Side-chain replacements in a nanobody modelled against a phage tail assembly protein

The surface covered by the binder, a nanobody, comprises a strand, an adjacent helix and a further helical patch of a phage tail assembly protein from Burkholderiales. It mixes nonpolar side chains with lysine, arginine and glutamate. Nothing here is measured experimentally: all structures and effects on binding are predicted by computation.

Target sequence: MAIKKGNAPKTIPAKLTIKGQGETNALNLTYRNLKSTEFKDFVESLQGKKDPFYPSVAVHIVAEWDTDYSLSIEGMQELEDERPGTLRAIIEGFHKSRQFALEKN

Starting nanobody sequence: QVQLQESGGGLVQTGGSLRLSCKASGRHSDIDFMAWSRQAPGKQREFVASIIAEVGMTYYSGSVKGRFTVSRDNAKETVYLQMNDLKPEDSAVYYCAALDFSEPDGEIEFEEYWGRGTQVTVSS

Here is the predicted structure of the unmutated complex.
Amino acid sequence: MAIKKGNAPKTIPAKLTIKGQGETNALNLTYRNLKSTEFKDFVESLQGKKDPFYPSVAVHIVAEWDTDYSLSIEGMQELEDERPGTLRAIIEGFHKSRQFALEKN
Amino acid sequence: QVQLQESGGGLVQTGGSLRLSCKASGRHSDIDFMAWSRQAPGKQREFVASIIAEVGMTYYSGSVKGRFTVSRDNAKETVYLQMNDLKPEDSAVYYCAALDFSEPDGEIEFEEYWGRGTQVTVSS
Repeated sequence: MAIKKGNAPKTIPAKLTIKGQGETNALNLTYRNLKSTEFKDFVESLQGKKDPFYPSVAVHIVAEWDTDYSLSIEGMQELEDERPGTLRAIIEGFHKSRQFALEKN
Repeated sequence: QVQLQESGGGLVQTGGSLRLSCKASGRHSDIDFMAWSRQAPGKQREFVASIIAEVGMTYYSGSVKGRFTVSRDNAKETVYLQMNDLKPEDSAVYYCAALDFSEPDGEIEFEEYWGRGTQVTVSS
């Protein structure tokens, strides 16, 4: 497929395996393929605010997933409360999924 | 398996400074995402600061931005939290967390580790 202005994929499917606390969990999700500037601008907009940081980023970057938690601040907080560290894995997965494509250049 | 060892906590007066350290040791693949959280008595654990070294990004909660700086020494596998202009509201147990990344069979795999915490107490 030829590279043309505006034809980058809108989403990136990913599988994450998350180990910890005596568990191994699989998480299938779809990330929004944000432009680099869009993601950086969004993160900067969160700096210094009272909004919960990890949930806000997770809601912004996850388009869909195979869990029954809602894709909302409340759902992300509920998920993290039950399994602390899950939101960090989701955020790192976003970077790892995108960085492979960008680093080939 | 990874062990996280925190140090640098203690008692300090309002307006003072402390530098926390967290060293990762043991067998691991690629520790990239490291973070600081804190928990005061009767409150939920809250995010403080994080660093993703590979992409060069740092994040701070609003309550600490401008006063705290997170940094990492990859050669020593150590993350630091420089805390300046400390306030009584910063009193808490500070926890280090790390996320070990690997790609067995091409699938993204994470393993999460937590330190035991170090007490920071800021007096009036």

Residues are numbered sequentially along each chain, without an antibody numbering scheme. Each step makes replacements in the reference, meaning the best design so far, and is compared with it. The starting nanobody is the first reference.

Step 1. With I108L and F110R together, the design ranks worse. In the reference, these CDR3 residues hydrogen-bond through their backbones to the target strand, while Ile108 touches target Leu16 and Phe110 lies against Ala89, Glu92 and Gly93 of the target helix. The variant yields no reliable bound structure. A charge may fit poorly where the ring sat, but the replacements cannot be separated.

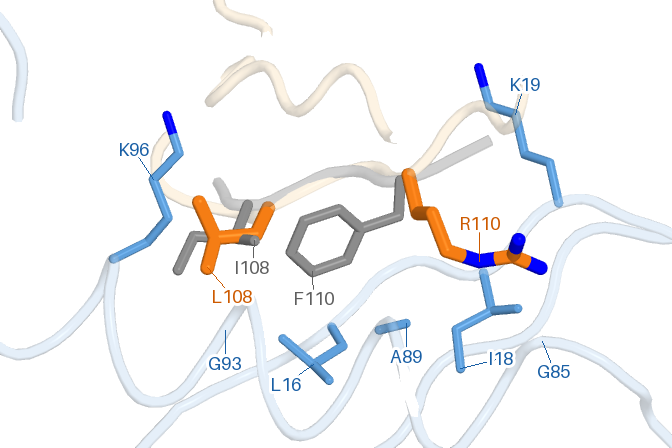
I108L and F110R near target Leu16, Ala89 and Gly93, with old side chains gray, new ones orange and target residues blue. Dashes in these pictures mark polar contacts in a single prediction; the discussion ignores those that don't recur across predictions.

Step 2. F33M, in CDR1, is predicted to be harmless. Methionine keeps the ring's contacts with target Tyr54, Arg88 and Glu92 but loses target Ile91, and binder Ser50 gains a hydrogen bond to target Tyr54. A flexible nonpolar chain apparently serves about as well as the ring. The reference is unchanged.

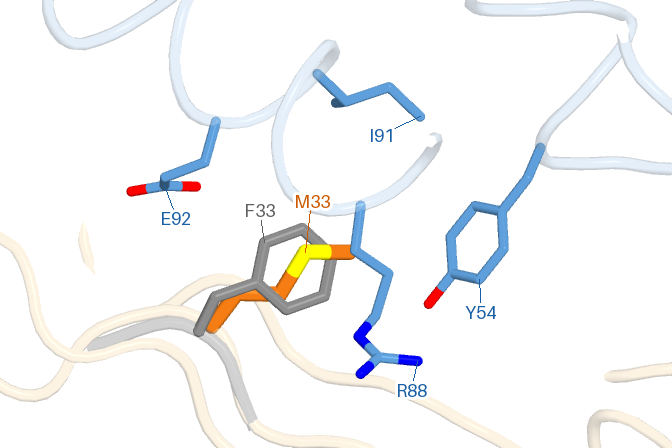
F33M with target Tyr54, Arg88, Ile91 and Glu92.

Step 3. The E109Y variant ranks about level with the reference and is not kept. Tyrosine rests on target Thr17 and Lys19, as the CDR3 glutamate did. The salt bridge to that lysine passes to binder Glu111, which may explain why the charge is not missed.

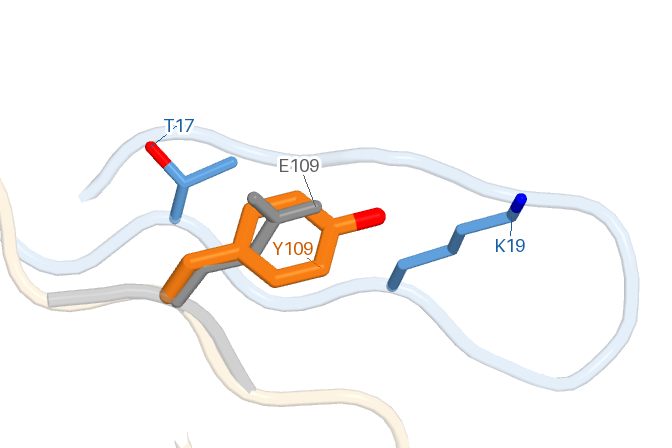
E109Y beside target Thr17 and Lys19.

Step 4. Combining Y59F and F110P is predicted to diminish binding sharply. In the reference, Tyr59 of CDR2 touches target Val43 and Phe53 and hydrogen-bonds to target His95. Phenylalanine lacks its hydroxyl, while proline at 110 lacks both the aromatic ring and the backbone NH used in strand pairing. Either loss could matter, and the complex cannot be modelled with confidence.

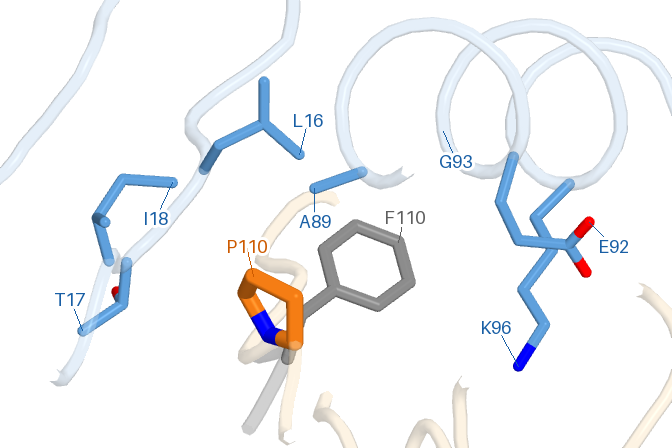
F110P with target Leu16, Thr17, Ala89 and Gly93.

Step 5. F101D leaves predicted binding essentially unchanged and is not adopted. This CDR3 position trades packing against target Lys96 for a salt bridge with it, but the new carboxylate also lies near target Glu92. Attraction and repulsion may roughly cancel. Binder Val55 also comes to touch target His95.

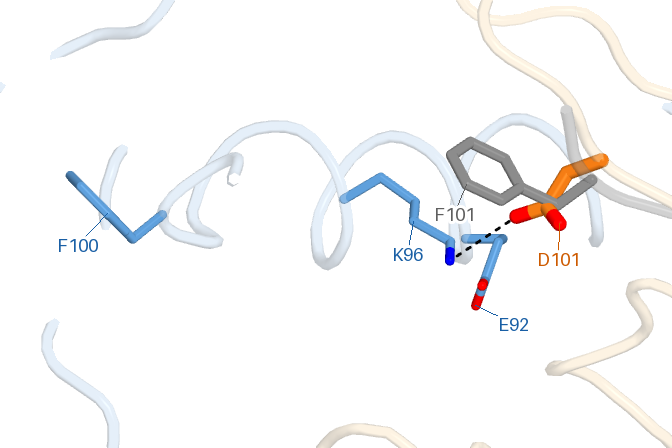
F101D near target Glu92, Lys96 and Phe100.

Step 6. The CDR2 pair I52P and T58V is predicted to be harmful. Ile52 lies against target His95 in the reference, whereas Thr58 only grazes target Gln47. Proline could distort the loop, but without a dependable model of the variant complex, the cause remains open.

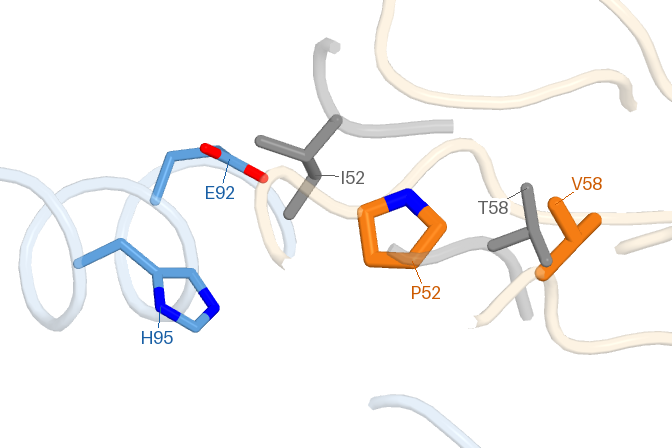
I52P and T58V, with target Glu92 and His95.

Step 7. A design carrying Y59F and F110R is predicted to bind far worse. It gives up the hydroxyl that reaches target His95 and the ring that covers target Ala89 and Gly93, and its placement on the target is uncertain. Steps 1, 4 and 7 all remove Phe110, which suggests a sensitive position, although each includes a second replacement.

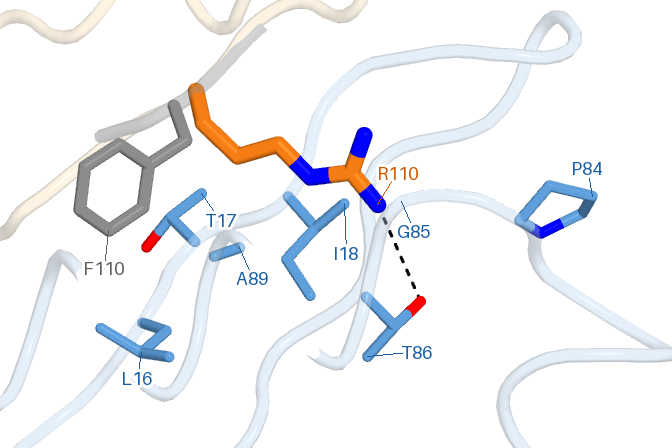
F110R with target Leu16, Ile18, Gly85 and Ala89.

Step 8. F33V makes no appreciable difference to the ranking, so the reference stands. Of the ring's target partners, valine retains only Glu92. Binder Ala35 now meets target Arg88, and binder Ser50 and Tyr59 meet target Tyr54, while some contacts with target Val43, Gln47 and Phe53 lapse. The interface seems able to resettle around a smaller nonpolar residue.

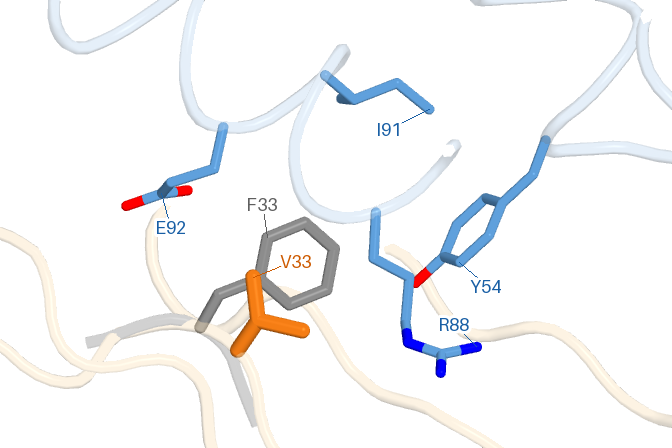
F33V with target Tyr54, Arg88, Ile91 and Glu92.

Step 9. Together, I108F and E109V are predicted to boost binding, and the variant becomes the reference. Phe108 keeps the contact with target Leu16, extends to target Ala14, Gly93, Lys96 and Ser97, and adds a backbone hydrogen bond to target Lys15. Val109 still touches target Thr17 and Lys19, without the salt bridge. Fuller packing between strand and helix is a plausible cause, though valine may contribute.

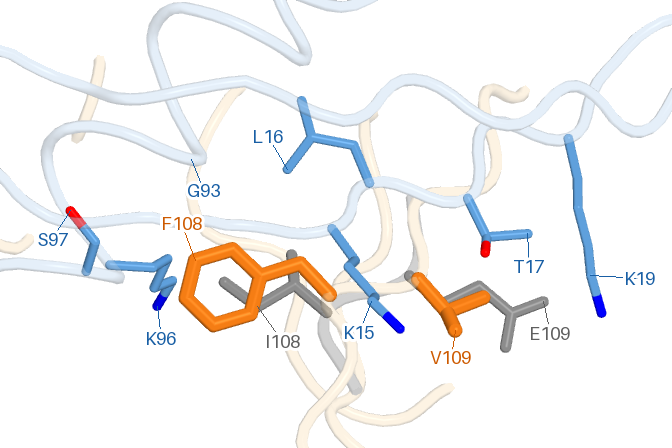
I108F and E109V with target Leu16, Thr17, Lys19, Gly93, Lys96 and Ser97.

Step 10. With F110M, the design ranks about the same, and Phe110 is retained. Methionine preserves the backbone bonds to target Thr17 and Lys19 and the packing on target Leu16, Ala89 and Glu92, losing only target Gly93. The site evidently accepts a sizeable nonpolar side chain without a ring.

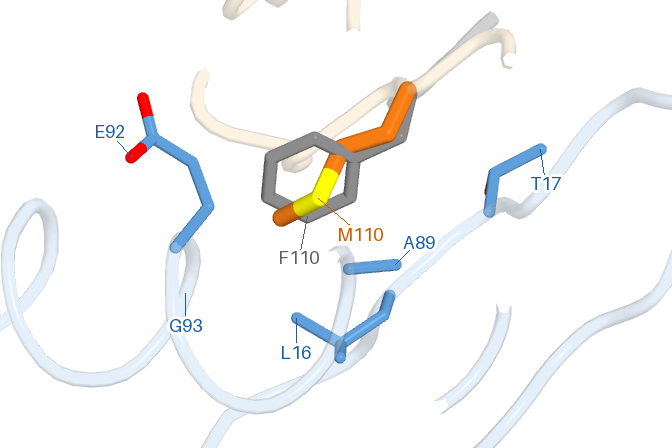
F110M with target Leu16, Thr17, Ala89, Glu92 and Gly93.

Step 11. The combination of F108W and E112Y is predicted to bind worse. Tryptophan loses the contact with target Gly93 and the backbone bond to target Lys15. At 112, also in CDR3, tyrosine exchanges a salt bridge with target Arg88 for packing and gains a backbone bond to target Lys19. Elsewhere, hydrogen bonds form to target Arg88 and His95, while contacts with target Ile91 and Val43 disappear. Either bulky ring may fit less well.

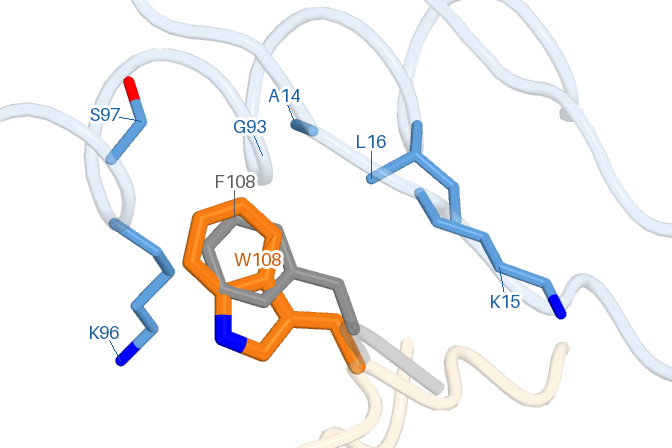
F108W with target Ala14, Lys15, Leu16, Gly93, Lys96 and Ser97.

Step 12. D30N with F108I ranks worse. In CDR1, the salt bridge from Asp30 to target Lys96 dwindles to a faint contact. Isoleucine at 108 packs only against target Leu16, as it did at the start, and loses the backbone bond to target Lys15. This agrees with a role for the ring in step 9, but the lost charge could also be responsible.

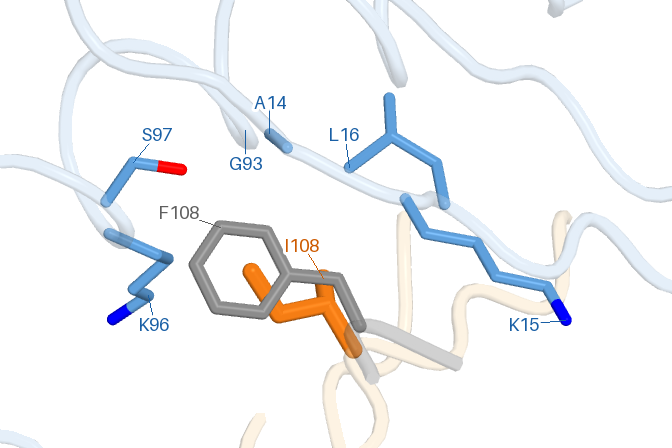
F108I with target Ala14, Leu16, Gly93, Lys96 and Ser97.

Step 13. Introducing F33Y and S50G is predicted to diminish binding. Tyr33 hydrogen-bonds to target Tyr54 but no longer packs on target Ile91 or Glu92. Glycine in CDR2 forfeits the bond that Ser50 made to the same target tyrosine. The new bond apparently does not offset the combined losses.

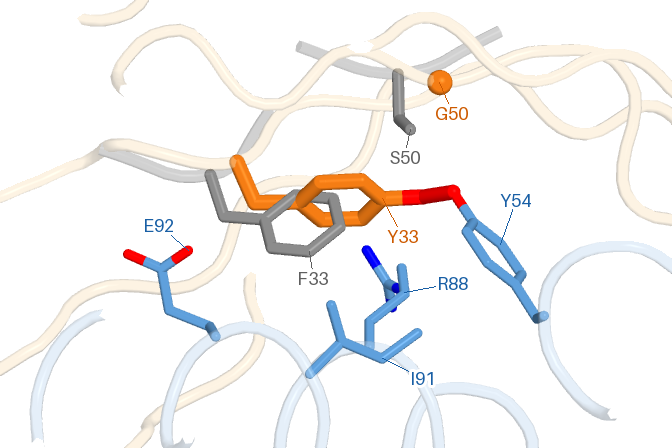
F33Y and S50G with target Tyr54, Arg88, Ile91 and Glu92.

Step 14. E112N is predicted to bind far better and is carried into the reference. Glutamate touched target Gly85 and formed a salt bridge with target Arg88. Asparagine hydrogen-bonds to that arginine and to the backbone of target Gly85, while its own backbone pairs with target Lys19. Binder Trp114 gains contact with target Pro84 and binder Asp32 with target Glu92, though Phe108 loses its bond to target Lys15. Tyr112 and the starting Glu112 also paired with target Lys19, so the likelier advantage is the short amide, which both donates and accepts hydrogen bonds.

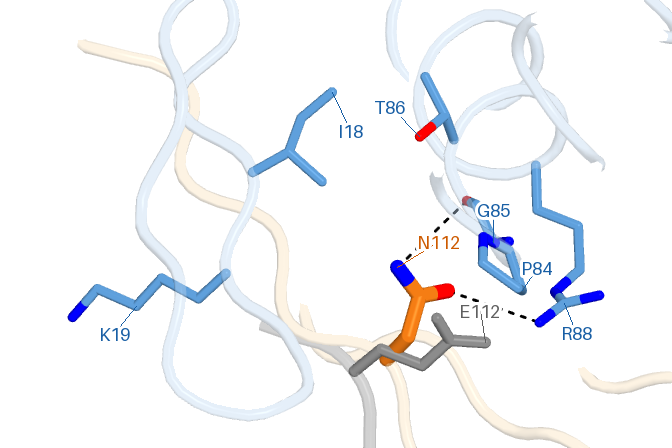
E112N with target Lys19, Pro84, Gly85 and Arg88.

Step 15. Predicted binding is much the same after E54D, which is not retained. The shorter CDR2 acid keeps the salt bridge to target Lys96 but lies near the like charge of target Glu92. The backbone of binder Tyr60 gains a bond to target Gln47. Either acid seems adequate here.

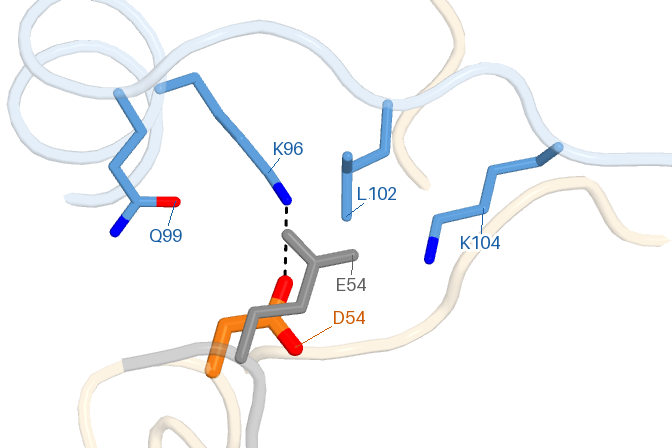
E54D with target Lys96 and Gln99.

Step 16. F110Y alone is predicted to be harmful. Tyrosine keeps the same target partners as phenylalanine, but binder Phe108 loses contact with target Leu16. The contacts explain little beyond this. Since methionine is tolerated, the added hydroxyl may crowd the site or be costly to bury.

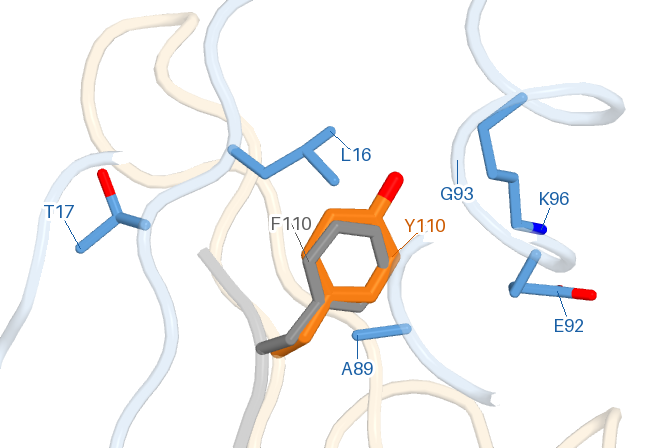
F110Y with target Leu16, Ala89, Glu92 and Gly93.

Step 17. Paired, F33S and F110Y rank far worse. Serine touches only target Glu92, giving up target Tyr54, Arg88 and Ile91. Tyr110 hydrogen-bonds to the backbone of target Glu92 and Gly93 but leaves target Leu16. Binder Asp32 and Glu54 gain contacts with target Lys96, and Ser50 bonds to target Tyr54. The drop exceeds that in step 16, suggesting that a small polar residue at 33 adds a cost, at least alongside Tyr110.

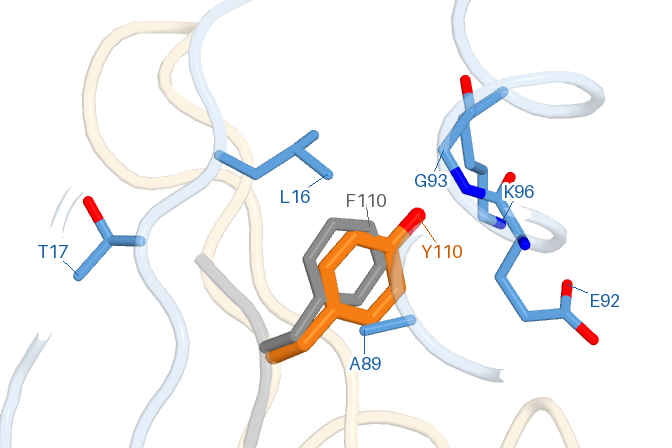
F110Y with target Leu16, Ala89, Glu92, Gly93 and Lys96.

The best design overall comes from step 14 and carries I108F, E109V and E112N. It ranks far better than the start, and its interface is modelled with confidence.

Final nanobody sequence: QVQLQESGGGLVQTGGSLRLSCKASGRHSDIDFMAWSRQAPGKQREFVASIIAEVGMTYYSGSVKGRFTVSRDNAKETVYLQMNDLKPEDSAVYYCAALDFSEPDGEFVFENYWGRGTQVTVSS

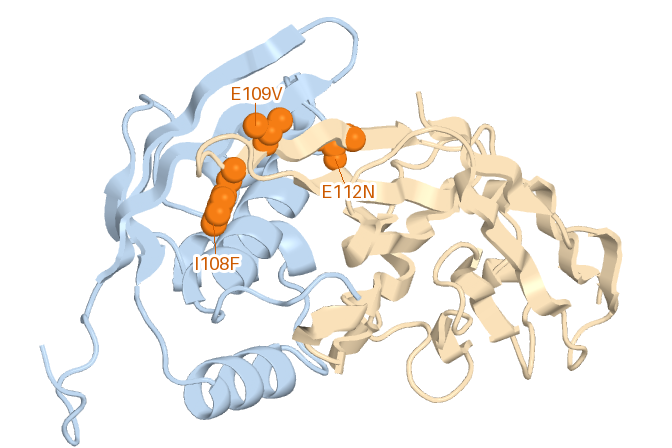
The final complex, with the target pale blue, the nanobody pale orange and side chains that differ from the start as orange spheres.

Against this target, the predictions favor a CDR3 whose backbone pairs with target Thr17 and Lys19 and whose nonpolar side chains fill the space between strand and helix. Phenylalanine is preferred at binder position 108, on evidence from paired replacements, and phenylalanine or methionine at 110. The clearest single gain is asparagine at 112, bonded to target Gly85 and Arg88. Position 109 needs no charge, and position 33 accepts phenylalanine, methionine or valine. Acids at binder positions 30 and 54 complement target Lys96, although an extra one at 101, near target Glu92, brings no predicted gain.

The predictions disfavor tyrosine at 110. Arginine or proline there, proline at 52, serine at 33, loss of the Tyr59 hydroxyl, and the larger rings Trp108 and Tyr112 also warrant caution, although each appears only within a worse-ranking pair.